Designing a minibinder against a UvrD-helicase domain-containing protein

The target is a UvrD-helicase domain-containing protein from Enterobacteriaceae.

Target sequence: MEDLILESRLSSIVAPAGCGKTQLIINILRRNQPKPYLVLTHTTAGVSALKKRLTREHIPSKNYSVATIDGWLIRIAYSFRGSCHVGATMENPKLFYPEVRRAVLKYLNSGSLNCILKASYSRLLVDEYQDCDITQHDLIKALATVLPTTIFGDPMQCILILVDVGFVE

Starting binder sequence: MIQEIFEIAEKLIKKFPDQAIQLRAFRSLYREKSISGMKKVIGELIKTLEDSGNPEEVAQYRSLYEELSKLQ

Folding the sequences together gives this model.
């Protein structure tokens, strides 16, 4: 299973709740790679739960970098603030989060970050993809043009994401 | 020569924890011997530091950028 996923540049794993999606993610992350896998999810609770499971399973922390989508975007915007300009602050979150997403998307689409992303990560994994809104979807698509990407979702979602690979159930 | 440039640049980048993404990328690009990639990382650091950084630090990064250019 893991080998088929990792041989594809783009893959989509759609499985019902309780079908072992988390264990599949753990098995993928157990593999040693020269660069960590970037794992994006939706909530800080989700990040903490996955990290706790990875620690319990003795997965080396060098194999992964786990964050929320917005948390990772904020890190990018701050780390590359000379090229990625955000005027709003967290004091105004209704302006801040959309502005971060827009600025990072523009920066990604420029291609300026491509070399750095490829050098930083072996693959992008996105959990709970069905929970992405339209701007998060656009950001993941932009990242998928740069990094080999696997998305994980609940098959009860009506949204089908196909690029170069089929669903795996 | 490239090793000396890498060691100096890595030490400078490590001083700034908010540069962890750049540091990881820089190390990976050095392992691949990608001079153009190393210059890209340093270039983005220069852009970040020009507005909020110490001019002496920016000058150090610019010097390293030029040293890498000589190796191409």

Every structure and outcome here comes from a model's prediction of the interface, and none from a laboratory measurement.

The first candidate makes two replacements in the binder, Q19I and K47H. Loop residue Q19 grazes target S79, and K47, in helix 3, rests against target G82. Computed binding goes down sharply. I19 has no lasting contact and H47 still meets G82, changes too small to explain the drop.

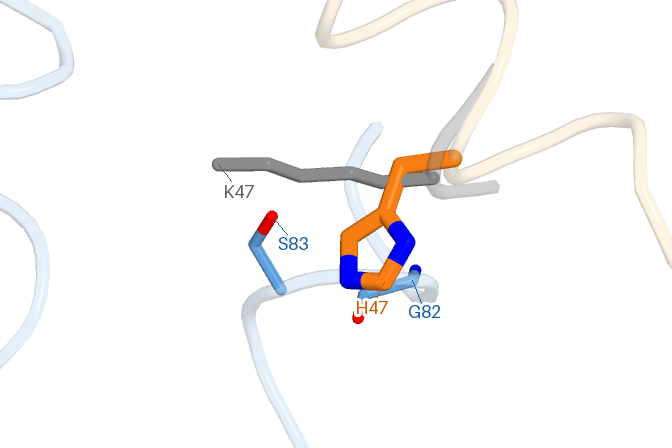
K47H beside target G82 and S83, with the old side chain in gray, the new one in orange and target residues in blue. Only one of the repeated predictions is pictured each time, with dashes for its possible hydrogen bonds; the text counts only contacts that most of the models share.

Next come I21V and R24N in helix 2, where I21 touches target F80 and R24 touches target P36. Predicted affinity is essentially unchanged, so the starting binder remains the working design. V21 reaches target R75, S79 and F80, while N24 leaves the interface, hinting that the arginine is dispensable.

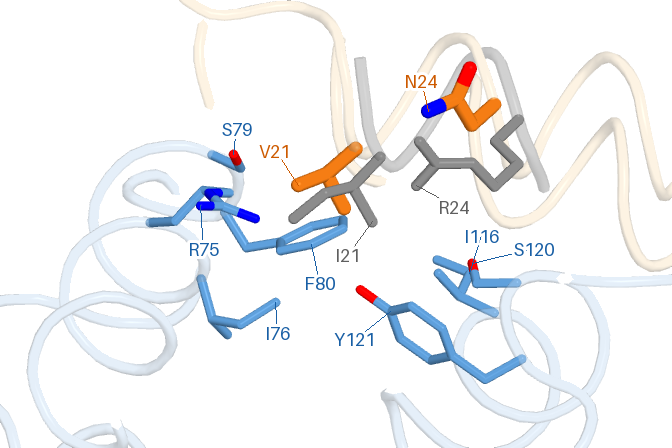
I21V and R24N with target R75, S79, F80 and nearby residues.

A25T alters an alanine lying against target I116, and K40R a helix 3 lysine against target S112 and C115. The pair is predicted to diminish binding greatly. T25 adds a hydrogen bond to target S120, and R40 shifts to C115 and I116. The branched threonine may crowd a tight spot, though either replacement could be responsible.

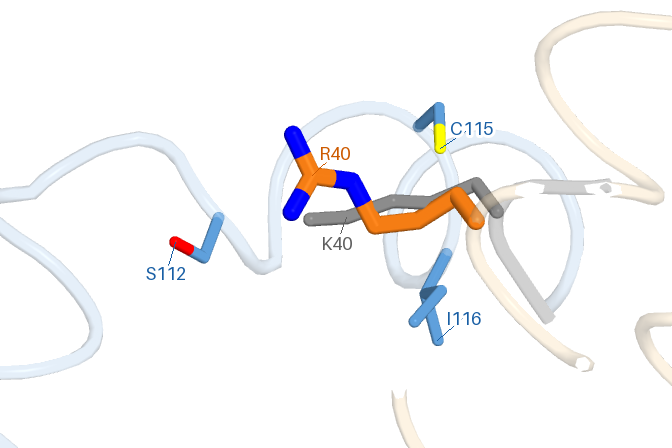
K40R with target S112, C115 and I116.

Another candidate combines A25L, G37L and E44Y. A25 meets target I116, G37 brushes target C115, and E44 lies against target F80 while hydrogen bonding to S83 and Y107. This is a far poorer predicted binder. The model cannot place it reliably, perhaps because all three side chains grow where room is limited.

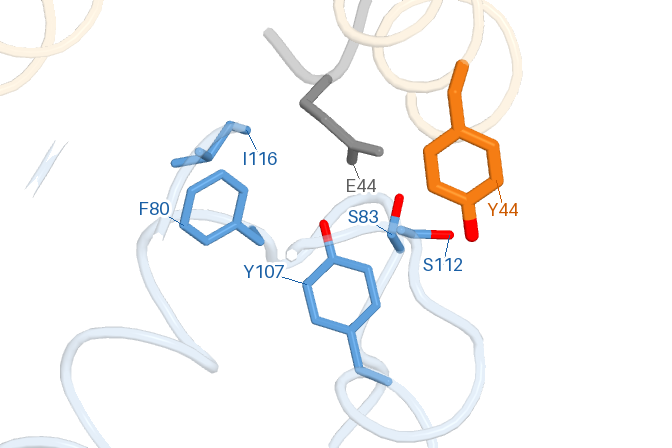
E44Y overlaid on the earlier design's pose, near target F80, S83 and Y107.

Now consider D18N, Q22P and E32K. Loop residue D18 touches target Y78, hydrogen bonds through its backbone to S79 and forms a salt bridge with R81. Q22 bonds to the target's S79 backbone and touches F80, while E32 skims target K35. Predicted affinity decreases. N18 retains only the backbone bond, P22 only the F80 contact, and K32 nothing steady. The lost polar interactions are a plausible cause.

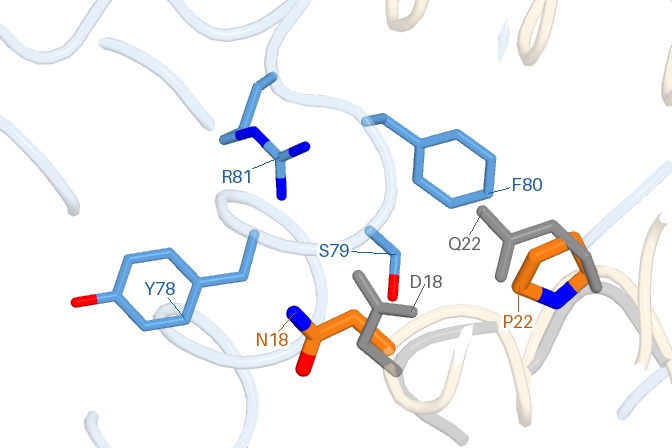
D18N and Q22P with target Y78, S79, F80 and R81.

Q3E, L29F and T48N involve all three helices. Q3 has no regular partner on the target, L29 touches target A119, and T48 touches target R81. Computed binding goes up, and this becomes the working design. E3 stays out of the interface, F29 covers target C115, I116 and A119, and N48 adds hydrogen bonds to the target backbone at S79, R81 and G82. A broad ring suits a nonpolar patch and an amide suits exposed backbone, so both may contribute.

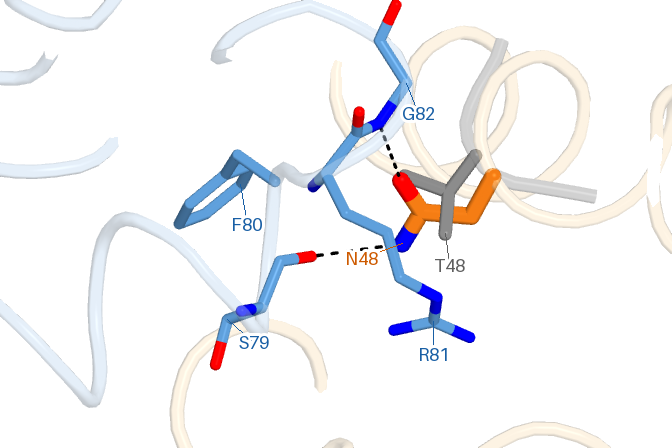
T48N with target S79, F80, R81 and G82.

From this working design come D18S, R24Y and F29W. Here D18 touches and hydrogen bonds to target Y78, R24 meets target P36 and S120, and F29 covers its patch. Predicted affinity decreases steeply. S18 trades the Y78 bond for a backbone bond to target S79, Y24 only grazes target A119, and W29 misses target I116. Tryptophan may fit poorly, but the other losses could matter as much.

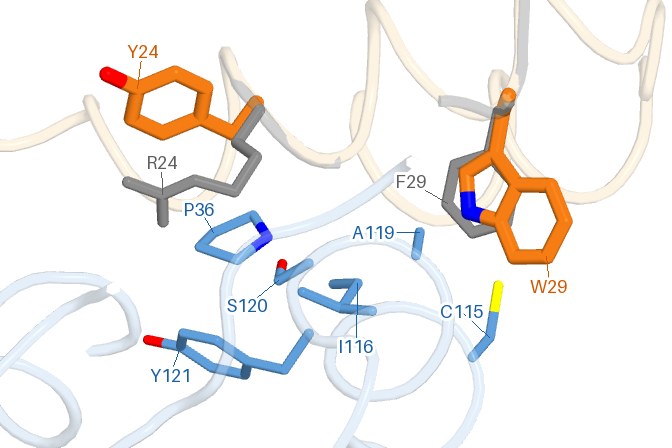
F29W and R24Y with target P36, C115, I116, A119 and nearby residues.

The next replacements are I21T, Q22K and E44A. I21 sits against target R75 and F80, Q22 bonds to the target's S79 backbone, and E44 bonds to target S83 and Y107. Together they are predicted to diminish binding substantially. K22 preserves the glutamine's contacts, T21 moves to target I76, S120 and Y121, and A44 keeps only F80. Losing the glutamate's bonds and the isoleucine's nonpolar contact probably outweighs the new interactions.

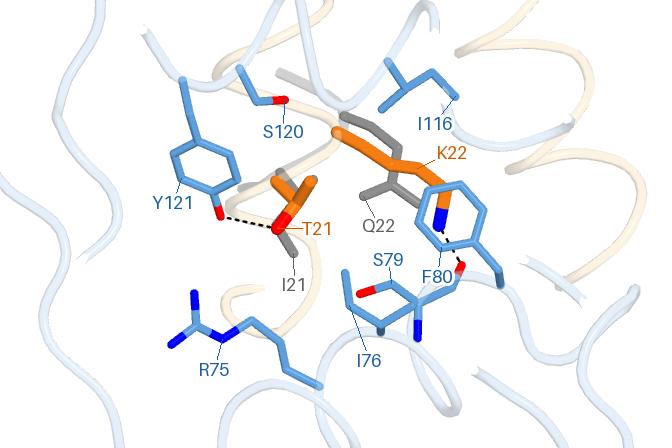
I21T and Q22K with target R75, I76, S79, F80 and nearby residues.

R31K is paired with K40A. R31 lightly contacts target P34 and K35, whereas K40 hydrogen bonds to target S112 and lies along C115 and I116. Computed binding holds about level, and the working design stays. K31 has no persistent contact and A40 only skims C115 and I116, so the bonds made by K40 seem to count for little.

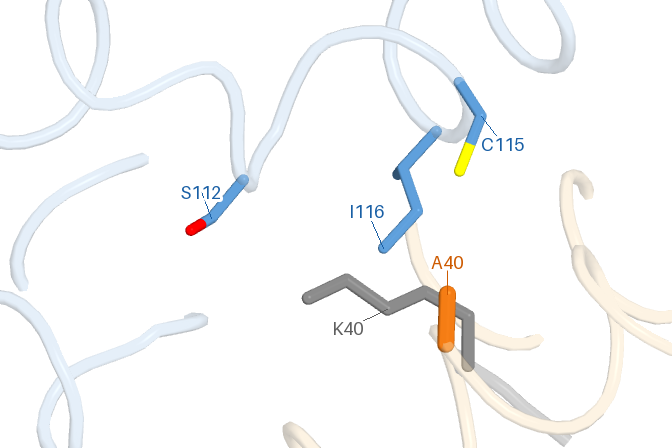
K40A with target S112, C115 and I116.

K40Q and N48T alter the lysine bonded to target S112 and the asparagine bonded to the target backbone at S79, R81 and G82. The result is a poorer predicted binder. Q40 keeps a bond to the S112 backbone, but T48 loses the asparagine's hydrogen bonds. Since alanine was tolerated at 40, position 48 is the likelier cause.

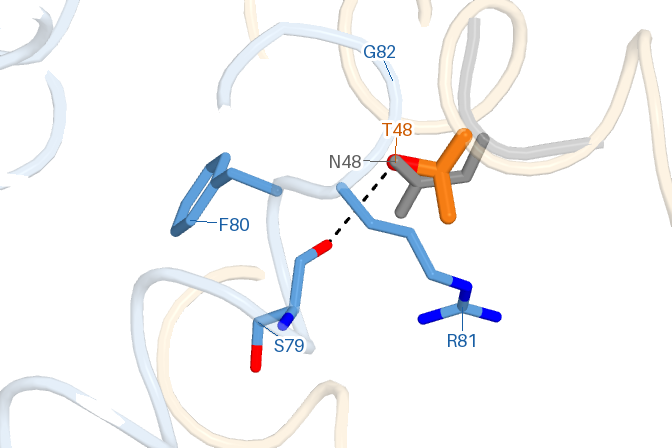
N48T with target S79, F80, R81 and G82.

Take R24K, A25G and K40L, at residues that respectively meet target P36 and S120, target I116, and target S112, C115 and I116. Computed binding goes down a long way. K24 retains only S120, L40 only I116, and G25 no stable contact. Positions 24 and 40 have tolerated change before, which casts suspicion on glycine: it removes a methyl group and tends to destabilize helices.

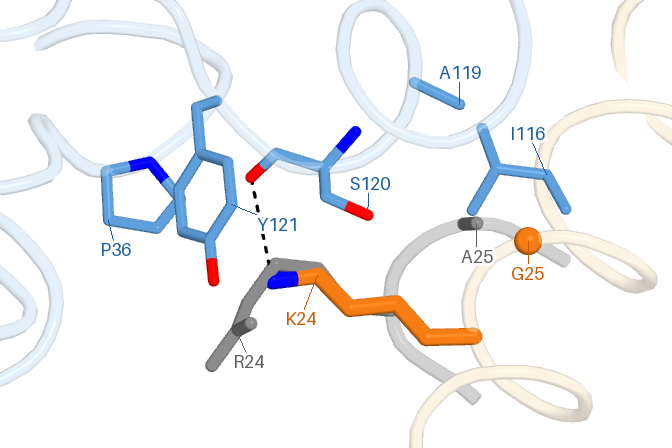
R24K and A25G with target P36, I116, A119, S120 and Y121.

R31K returns alongside N48S. R31 is at the fringe of target P34 and K35, and N48 bonds to the backbone of the target's loop. Predicted affinity decreases. K31 again loses contact, while S48 keeps the asparagine's partners. R31K appeared harmless earlier, pointing toward serine, although the contacts do not reveal why.

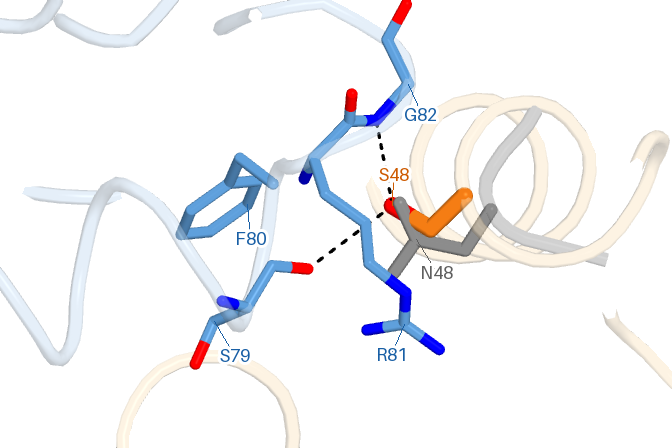
N48S with target S79, F80, R81 and G82.

D18V, F29V and R31F replace the aspartate bonded to target Y78, the ring over target C115, I116 and A119, and the arginine near target K35. Computed binding goes down drastically. No dependable binding arrangement emerges. Valine can supply neither the aspartate's side-chain bond nor the ring's breadth, which may explain this.

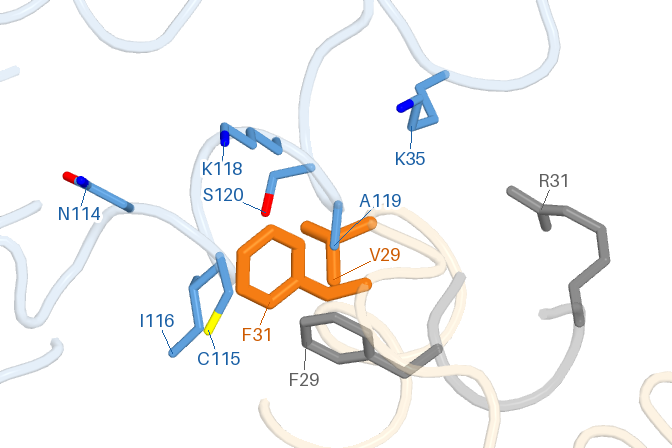
F29V and R31F overlaid on the earlier design's pose, near target K35, C115, I116 and A119.

D18M and A25H change the binder's partner for target Y78 and its alanine against target I116. They give a much poorer predicted binder. Its placement is too uncertain to read contacts from, but methionine lacks the carboxylate and histidine may be too bulky.

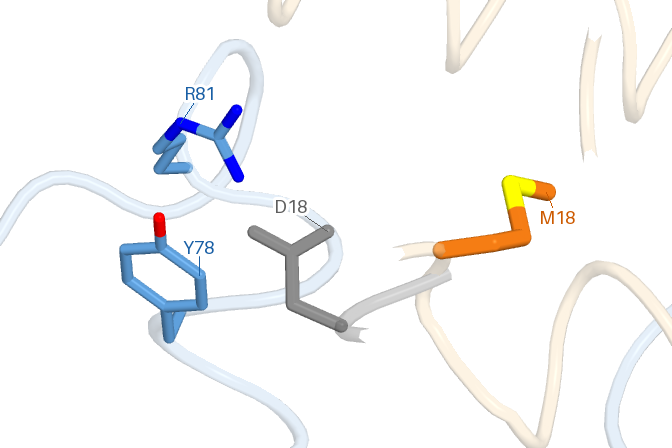
D18M overlaid on the earlier design's pose, with target Y78 and R81.

In the candidate with S28L and K47P, the original serine touches target A119 and bonds to its backbone, and the lysine rests against target G82. The combination is predicted to diminish binding. L28 loses that bond but touches target K35 and A119, and P47 still meets G82. Binder F29 also slips off target I116. Proline may distort helix 3, though its effect is not isolated.

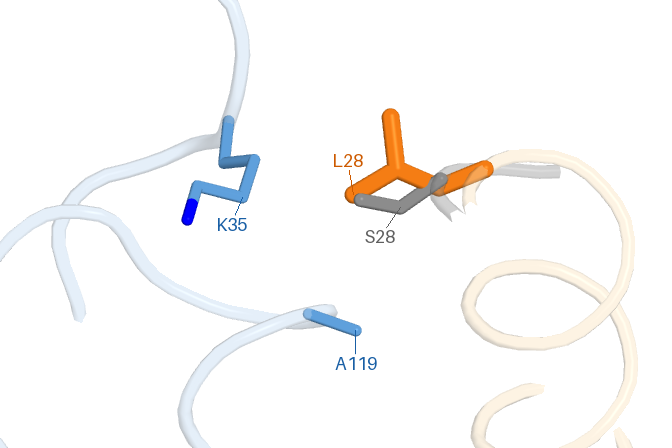
S28L with target K35 and A119.

R24N and S28Q replace the arginine against target P36 and S120 and the serine bonded to target A119. They are predicted to boost binding, and the working design takes both. N24 makes no sustained contact, while Q28 gives up the hydrogen bond and lies against target K35 and A119. R24N was part of a neutral pair earlier, so glutamine's longer reach may be what helps. Leucine reached the same residues, however, leaving the explanation uncertain.

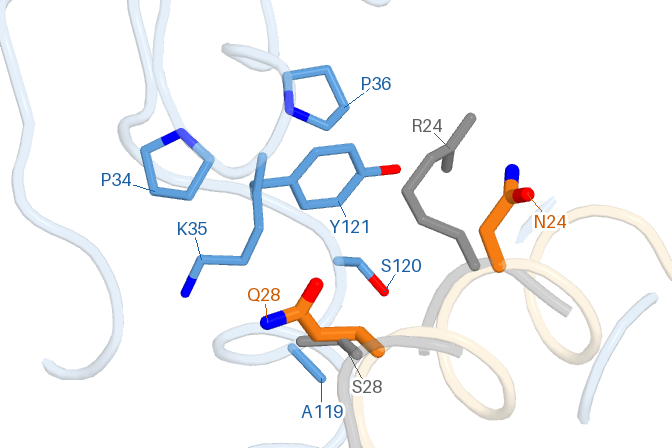
S28Q and R24N with target K35, P36, A119, S120 and nearby residues.

A25K and F29I follow. A25 now sits in light contact with target I116, A119 and S120, and F29 spans target C115, I116 and A119. Predicted affinity decreases greatly, and the working design stays. The model finds no convincing placement, possibly because lysine crowds the interface and isoleucine covers less than the ring.

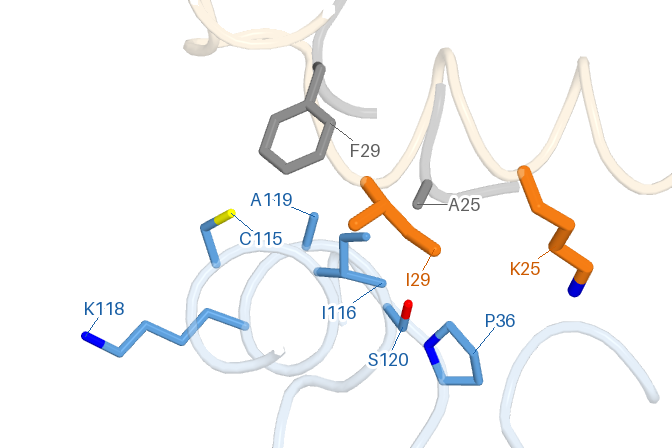
F29I and A25K overlaid on the earlier design's pose, near target C115, I116, A119 and S120.

The best design overall carries Q3E, R24N, S28Q, L29F and T48N. It is a far better predicted binder than the starting design, and its interface is modelled with confidence.

Final binder sequence: MIEEIFEIAEKLIKKFPDQAIQLNAFRQFYREKSISGMKKVIGELIKNLEDSGNPEEVAQYRSLYEELSKLQ

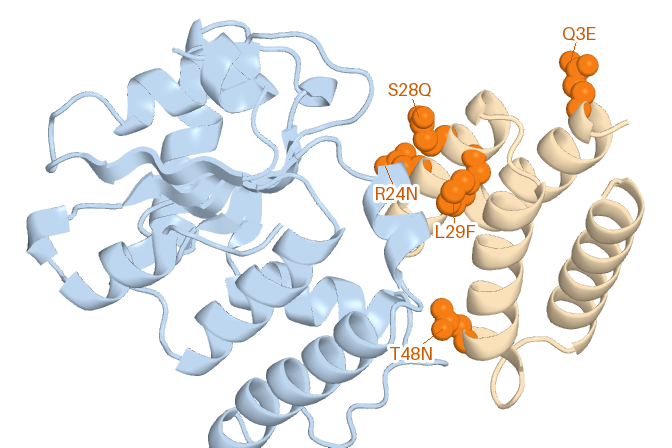
The final complex, with the target in pale blue, the binder in pale orange and side chains that differ from the start as orange spheres.

The predictions favor a binder that engages two neighboring parts of this target. Over the nonpolar patch of target C115, I116 and A119, they favor phenylalanine at binder position 29, with V41 against I116 and glutamine at 28 extending to target K35. Alanine is preferred at 25, since every candidate with a larger or smaller residue there is a much poorer predicted binder.

Around target Y78 to S83, the predictions favor hydrogen bonding side chains on the binder: aspartate at 18 for Y78, glutamine at 22 and asparagine at 48 for the target backbone, and glutamate at 44 for S83 and Y107. A branched nonpolar residue at binder position 21 covers target F80. Binder positions 24, 31 and 40 appear more forgiving, though not with every residue tried.

Because replacements always came in groups, these preferences are inferences. On that evidence, the predictions weigh against changing the size of binder residue 25, exchanging F29 for tryptophan or an aliphatic residue, shortening N48, removing the carboxylates at 18 and 44, and putting proline into the interface helices.